A binder for this site on the streptococcal thiol-disulfide oxidoreductase ResA faces a mixed chemical problem. It must cover exposed aromatic and aliphatic side chains while accommodating the serines, backbone groups and charges among them, all of which give up water when buried.

Target sequence: MKMKKWQETVLVCASLLCLSACKNQMGSQADKQNEDKQAQVSSQVAKKGEVVPDFELTGVDGKNYHLSDYKGKKVYLKFWASWCSICLASLPDTDELAKEASDDYVILTVVSPGQKGEQAEEGFKKWYQVLDYKDLPVLLDPSGQLLASYGVRSYPTQAFIDKEGKLVKTQPGFMDKETILQTLKSID

Starting binder, a 68-residue minibinder: DDDDFDLMEKLADEAESEDDAQKLFKRMQEIMKERADKGGGKDAKKFRKIYKKFQKKFREFYKKKRSQ

Backbone model:
């Protein structure tokens, strides 16, 4: 008597399992994940001595930044990421340079949300509020276009642009405040 | 909250190696994430003070490596 009750219960459970298997096949394919994260593959990496492409980016401060607005000034660009310890260790110096900047040069930094391990833009902005360097421009490049245009392969990377908008050099790796300032002074 | 910052500041002052600095960096990032999730920005000056200490220590270690 007990064994026959068990056999009927097992048969009912087997039928229900078959129905569940059919549903799994229909739910596993979401075509909406065909997101082409289009890091624009640009064959136009800026070359030393050439005019760099203009850009327009929004900063964490909500301001629009146009590279062309800085014609007549030397431009320092620092490419960095929130997970980069050397980058964060150098931010106080970069902020000091931005406070000390004059009519001769401008200090800008670039973060690329959703690129190279960086958080999505909303998450980065929330994270950045706990530092919130007041004088440091932090431009957002979620498309990764500037990473491609400047050939950025690692963080930090510095780029130096002259008063005519020509690329003077890119420099992977750490660069201290004194060296950044001497490099800016050496540019005509 | 203040206990976290007092401890981080002490650890930054006491750091003697790059490994000490990396451990402190990891801990700072964890606390920063927690404060960001709570809509944080009120402690920004305290974080910047600690990062200035961290910067000084880490830069000294880094310069030593590069000048070899």
């Amino acid at each position: 008597m007990k064994m026959k009750k068990w056999q009927e219960t097992v048969l009912v459970c087997a039928s229900l399992l078959c129905l569940s298997a059919c549903k799994n096949q229909m739910g596993s394919q979401a075509d909406k994940q065909n997101e082409d994260k289009q890091a624009q593959v640009s064959s136009q990496v800026a070359k030393k001595g050439e005019v760099v492409p203009d850009f327009e980016l929004t900063g964490v401060d909500g301001k629009n930044y146009h590279l062309s607005d800085y014609k007549g000034k030397k431009v320092y660009l620092k490419f960095w990421a929130s997970w980069c310890s050397i980058c964060l260790a150098s931010l106080p110096d970069t902020d000091e340079l931005a406070k000390e900047a004059s009519d001769d040069y401008v200090i800008l930094t670039v973060v690329s949300p959703g690129q190279k391990g960086e958080q999505a833009e909303e998450g980065f902005k929330k994270w950045y509020q706990v530092l919130d360097y007041k004088d440091l421009p932090v431009l957002l490049d979620p498309s990764g276009q500037l990473l491609a245009s400047y050939g950025v392969r690692s963080y930090p990377t510095q780029a130096f642009i002259d008063k005519e908008g020509k690329l003077v050099k890119t420099q992977p790796g750490f660069m201290d405040k004194e060296t950044i300032l001497q490099t800016l002074k050496s540019i005509d | 909250d203040d206990d976290d910052f007092d401890l981080m500041e002490k650890l930054a002052d006491e750091a003697e190696s790059e490994d000490d600095a990396q451990k402190l960096f990891k801990r700072m990032q964890e606390i920063m994430k927690e404060r960001a999730d709570k809509g944080g920005g009120k402690d920004a000056k305290k974080f910047r003070k600690i990062y200035k200490k961290f910067q000084k220590k880490f830069r000294e270690f880094y310069k030593k490596k590069r000048s070899q």

The structures and binding effects here are computed best guesses, not measurements. The binder meets the target with its second and third helices. Each mutant is built on the best design so far, the reference, and compared with it.

## Mutant 1: position 55

For Gln55 to Phe, the predicted binding verdict is neutral. The glutamine packs against the target's Ala89 and Pro92 and hydrogen-bonds to Asp93, whereas the ring lies against Ala89, Ser90, Asp93 and Phe174. New packing presumably offsets the lost bond.

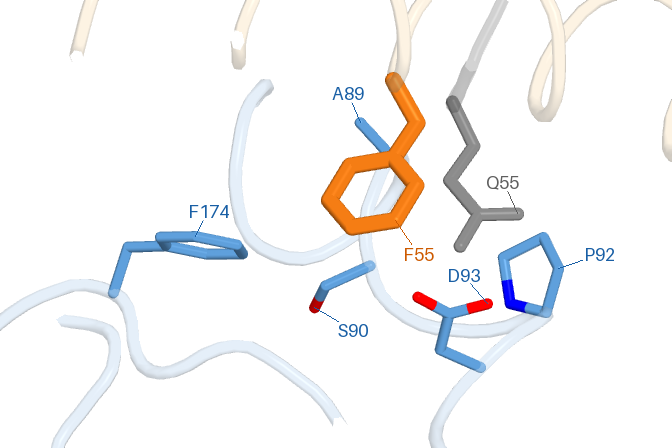
Gln55 to Phe near the target's Ala89, Pro92, Asp93 and Phe174, with the old side chain gray, the new one orange and target residues blue. Only one of the repeated predictions is pictured each time, with dashes for its possible hydrogen bonds; only those that persist from model to model count as bonds in the text.

## Mutant 2: position 48

Arg48 to Asp is expected to weaken the complex, and no reliable binding geometry emerges. The arginine hydrogen-bonds to the backbone of the target's Leu131 and Asp132 and rests on Leu131 and Tyr133. A short carboxylate cannot donate those bonds and may be repelled by Asp132.

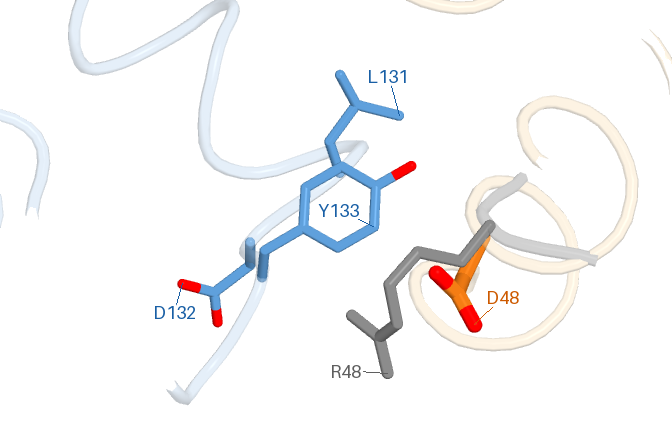
Arg48 to Asp, laid onto the earlier pose, beside the target's Leu131, Asp132 and Tyr133.

## Mutant 3: position 25

With Phe25 to Trp, the modelled interaction is about as strong as before. The indole keeps the packing on the target's Trp83, Ser85 and Leu88, reaches Trp127 and hydrogen-bonds to the Ser82 backbone. However, the binder's Gln29 loses its bond to Trp127, which may help cancel the gain.

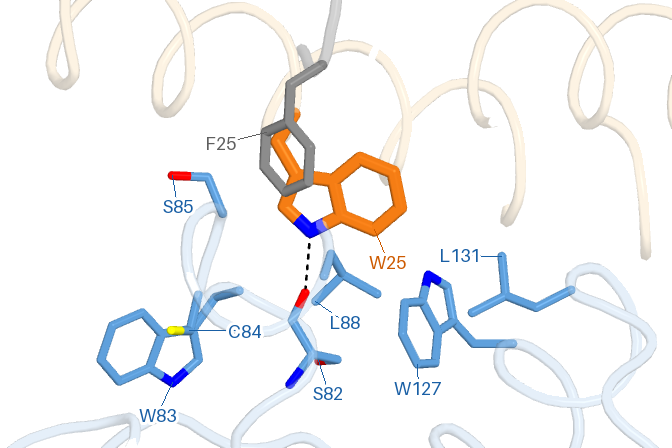
Phe25 to Trp among the target's Ser82, Trp83, Ser85, Leu88 and Trp127.

## Mutant 4: positions 29, 47 and 55

Changing Gln29, Phe47 and Gln55 all to Ile is predicted to preserve affinity. In a shifted pose, Ile29 packs on the target's Trp127, Ile47 still meets Val130, and Ile55 covers Leu88, Ala89 and Pro92. Both glutamines' hydrogen bonds are gone, apparently traded evenly for hydrophobic contact.

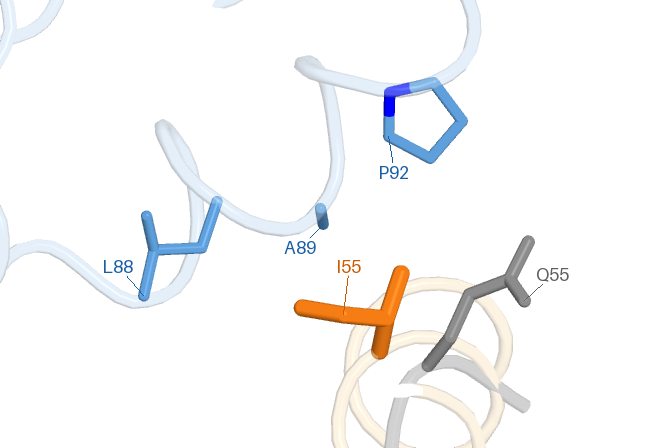
Gln55 to Ile near the target's Leu88, Ala89 and Pro92, with the old binder laid onto the new pose.

## Mutant 5: position 25

Phe25 to Lys puts predicted binding far below the reference, with no dependable pose. A flexible, charged chain is probably a poor cover for the target's Trp83 and Leu88, which either aromatic ring can shield.

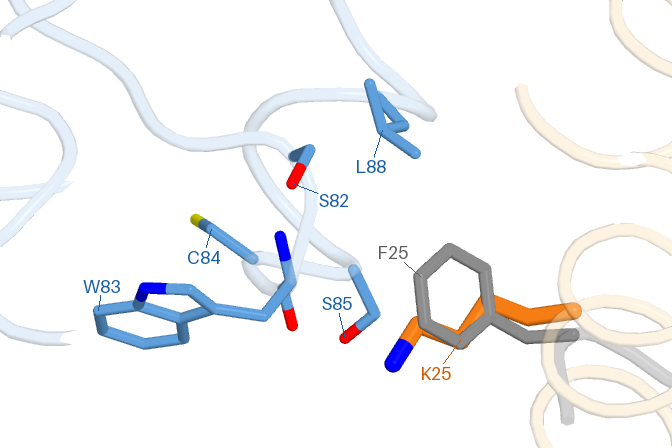
Lys in place of Phe25, laid onto the earlier pose, near the target's Trp83, Ser85 and Leu88.

## Mutant 6: position 52

For Lys52 to Leu, the computed verdict is neutral. A salt bridge to the target's Glu96 gives way to packing on Pro92, suggesting that this ion pair is replaceable.

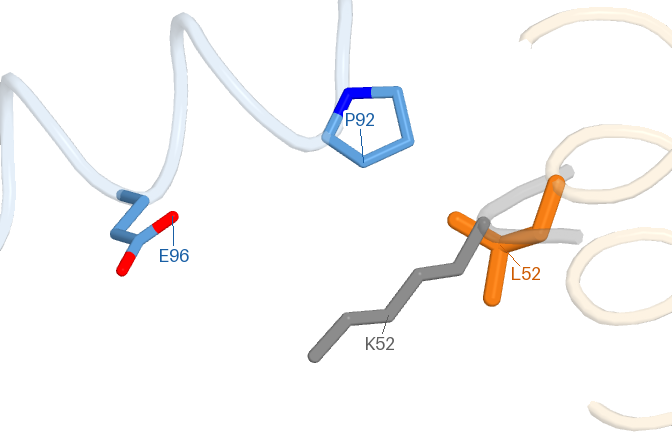
Lys52 to Leu beside the target's Pro92 and Glu96.

## Mutant 7: position 29

Gln29 to His is expected to strengthen the complex. The glutamine hydrogen-bonds to the target's Ser82 backbone and Trp127. Histidine still bonds to both residues and also packs against them and Trp83. A flat, polar ring seems to supply both kinds of contact, where isoleucine offered only packing. This mutant becomes the reference.

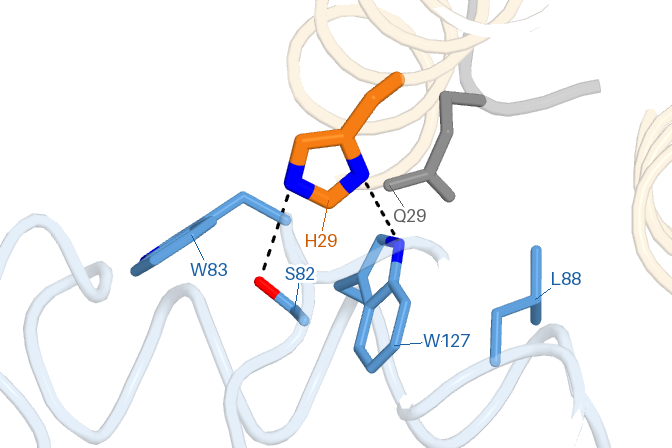
Gln29 to His among the target's Ser82, Trp83, Leu88 and Trp127.

## Mutant 8: positions 25, 51 and 66

With Phe25 to Trp, Tyr51 to Ser and Arg66 to Lys, predicted binding holds about steady. The pose shifts, and Ser51 hydrogen-bonds to the target's Trp127 but gives up the tyrosine's packing on Leu88, Trp127 and Leu131. Trp25 again reaches Trp127, perhaps compensating. Lys66 only grazes Asp176, with which the arginine formed a salt bridge.

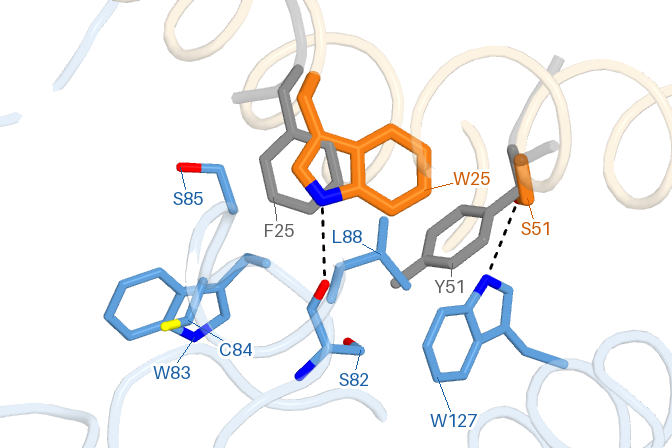
Phe25 to Trp and Tyr51 to Ser near the target's Trp83, Leu88 and Trp127, with the old binder laid onto the new pose.

## Mutant 9: position 52

Lys52 to Arg is predicted to lower affinity. In this reference the lysine has no stable partner, and arginine merely brushes the target's Leu131. Elsewhere, the binder's His29 loses its packing on Trp83, and Phe58 its packing on Ser85, though the link to the change is unclear.

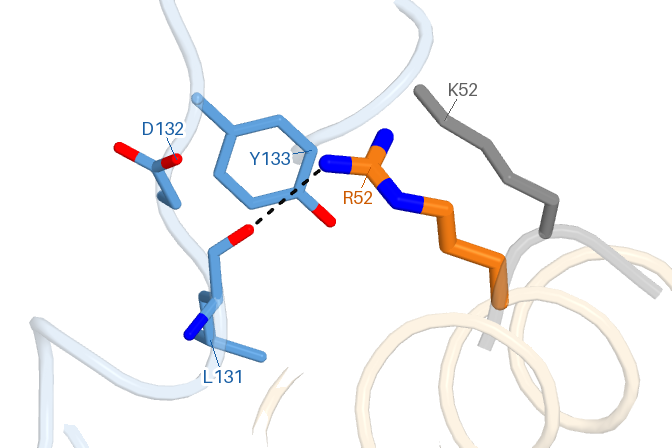
Lys52 to Arg near the target's Leu131, Asp132 and Tyr133.

## Mutant 10: positions 29, 48 and 62

His29 to Asn, Arg48 to Trp and Tyr62 to Glu together fall far below the reference in predicted binding, leaving no credible pose. They remove the histidine ring, the arginine that bonds to the target's Val130 backbone, and the tyrosine covering Ile86 and Ala89. Any of these could be responsible.

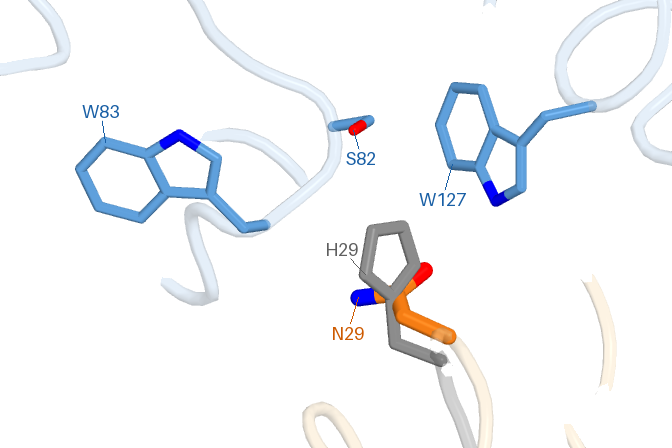
His29 to Asn, laid onto the earlier pose, near the target's Ser82, Trp83 and Trp127.

## Mutant 11: positions 48, 51 and 62

For Arg48 to Val, Tyr51 to Trp and Tyr62 to Ile, the predicted verdict is strongly unfavorable, and the binder's placement is uncertain. Valine cannot replace the arginine's bond to the target backbone, and tryptophan may crowd the space beside the target's Leu88, Trp127 and Leu131. Their effects cannot be separated from that of Ile62.

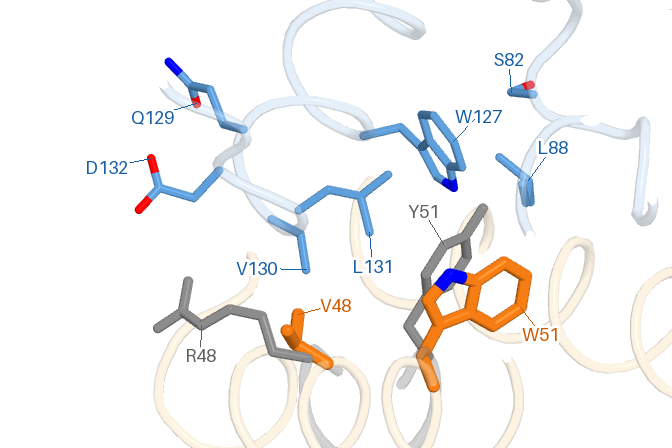
Tyr51 to Trp and Arg48 to Val near the target's Leu88, Trp127, Val130 and Leu131.

## Mutant 12: positions 22, 27 and 66

Gln22 to Glu, Arg27 to Pro and Arg66 to Gln are together expected to strengthen the complex. Glu22 retains the hydrogen bond to the target's Ser85. Gln66 stays against Phe174 and bonds to its backbone, giving up the Asp176 salt bridge. As the pose shifts, the binder's Lys63 takes over that bridge and also packs on Phe174.

Position 27 has no lasting target contact before or after, and proline usually strains a helix, so its role is unclear. All three changes carry forward, with none individually credited.

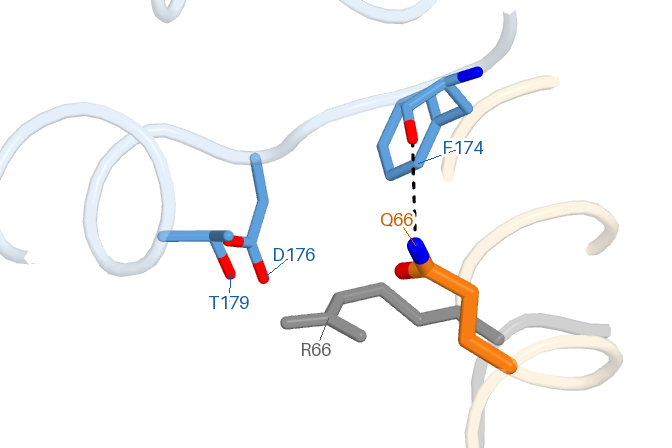
Arg66 to Gln beside the target's Phe174, Asp176 and Thr179.

## Mutant 13: positions 22, 37 and 58

With Glu22 to Ser, Asp37 to Leu and Phe58 to Gln, the modelled interaction is badly undermined. The pose moves, Ser22 scarcely reaches the target's Ser85, and Leu37 forfeits the salt bridge to Lys126. Gln58 hydrogen-bonds to Ser85 but loses the ring's packing on Ser85 and Ala89. That bond seems too little to repay the combined losses.

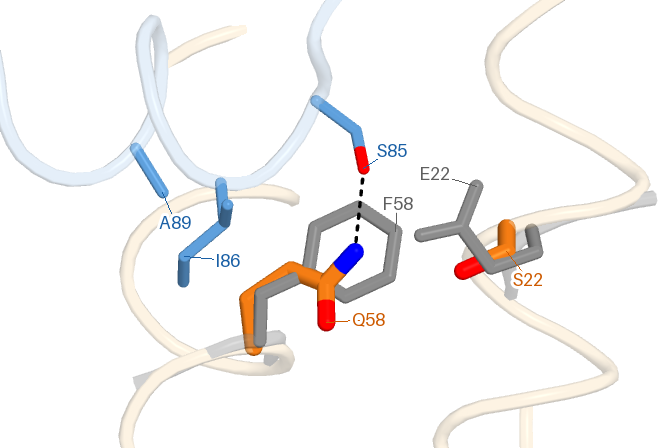
Phe58 to Gln and Glu22 to Ser near the target's Ser85, Ile86 and Ala89, with the old binder laid onto the new pose.

## Mutant 14: positions 48, 51 and 59

The combination of Arg48 to Leu, Tyr51 to Phe and Arg59 to Leu is predicted to lower affinity sharply, with no trustworthy pose. It strips out the groups that bond to the target's Val130 backbone, Trp127 and Asp93, respectively. Every mutant lacking Arg48 has lost a well-defined pose, although only the aspartate tests that position alone.

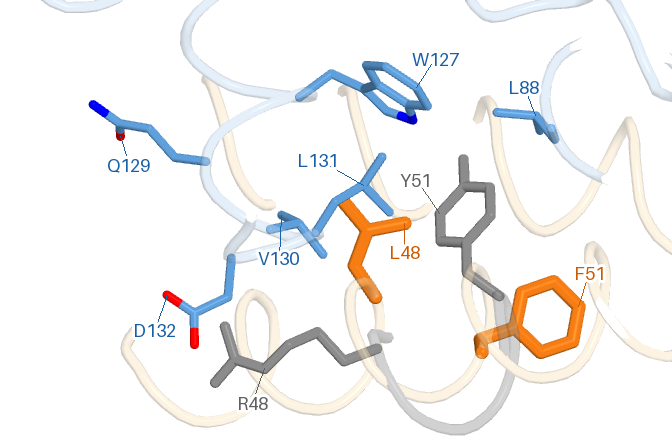
Tyr51 to Phe and Arg48 to Leu, laid onto the earlier pose, near the target's Trp127, Val130 and Leu131.

## Mutant 15: position 52

Lys52 to Arg, now on the background of mutant 12, places predicted binding above the reference. The pose shifts, but neither side chain holds a steady target contact, so the contacts do not explain the gain. The opposite result in mutant 9 suggests a dependence on context. Arg52 is kept.

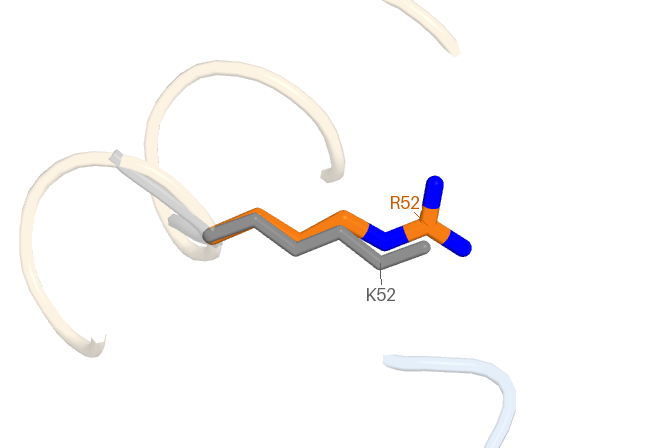
Lys52 to Arg, with no target residue close enough to be drawn.

## Mutant 16: position 37

For Asp37 to Glu, the computed verdict is neutral. The aspartate makes a salt bridge and a backbone hydrogen bond with the target's Lys126, while glutamate only skims Gly123 and Lys126. These bonds appear to contribute little, and the reference keeps Asp37.

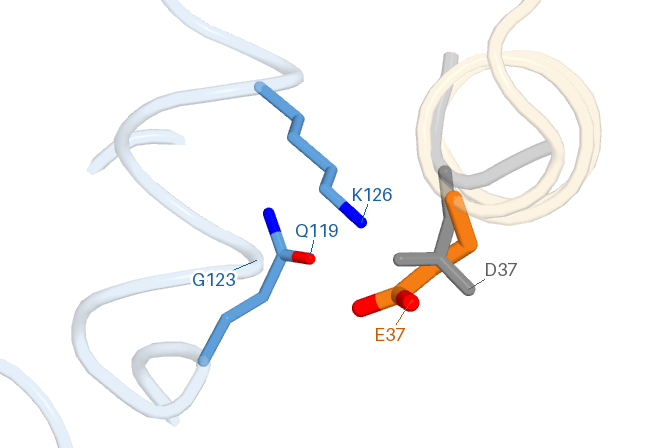
Asp37 to Glu near the target's Gln119, Gly123 and Lys126, with the old binder laid onto the new pose.

## Mutant 17: positions 26, 36 and 44

Lys26 to Gln, Ala36 to Val and Ala44 to Leu are together expected to strengthen the complex. Gln26 hydrogen-bonds to the target's Trp83 backbone, where lysine had no regular partner. The alanines hardly reach the target, whereas Val36 packs on Lys126 and Leu44 on Gln129 and Val130. The larger side chains plausibly fill gaps at the rim, though no change is tested alone. All three are kept.

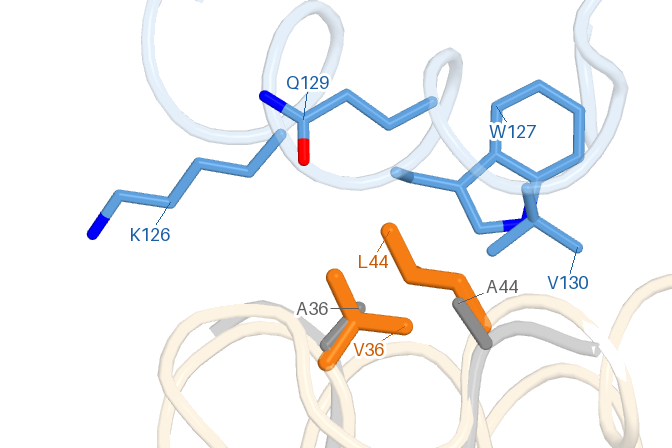
Ala36 to Val and Ala44 to Leu against the target's Lys126, Trp127, Gln129 and Val130, with the old binder laid onto the new pose.

## What the target wants

Mutant 17 is the best design overall, with a confidently modelled interface and far better predicted binding than the start. It combines the changes from mutants 7, 12, 15 and 17.

Final sequence: DDDDFDLMEKLADEAESEDDAEKLFQPMHEIMKERVDKGGGKDLKKFRKIYRKFQKKFREFYKKKQSQ

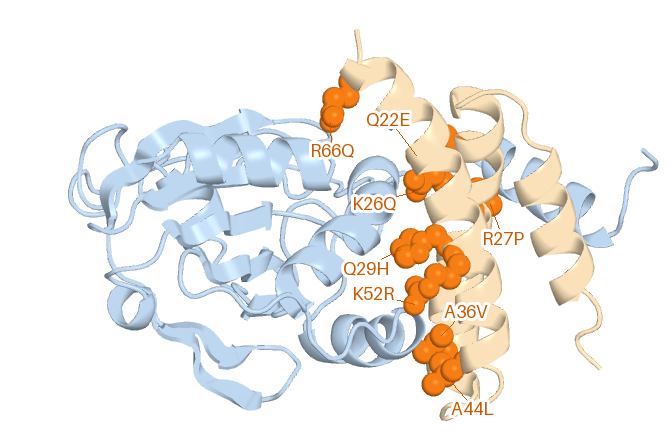
The whole final complex, with the target pale blue, the binder pale orange and side chains that differ from the start as orange spheres.

On the binder's second helix, the predictions favor an aromatic ring at 25 over the target's Trp83 and Leu88, and histidine at 29 to bond and pack between Ser82 and Trp127. Glu22 and Gln26 add hydrogen bonds to Ser85 and the Trp83 backbone.

On the third helix, they favor Arg48, a long hydrogen-bond donor for the target backbone around Val130, with Tyr51 packing and bonding at Trp127, although serine is tolerated there alongside Trp25. The binder's Phe58 and Tyr62 cover the target's Ser85 and Ile86, Arg59 and Lys63 pair with Asp93 and Asp176, and Gln66 rests on Phe174. Medium-sized hydrophobic side chains at 36 and 44 complete the rim. Support for these positions, apart from 48, comes from contacts and combined changes.

Position 55 accepts polar or hydrophobic residues. Arg52 bonds to the target's Leu131 backbone and Tyr133 in the final model, but its benefit depends on context. Above all, the predictions argue against lysine at 25, replacing Arg48, and removing several polar or aromatic contacts at once.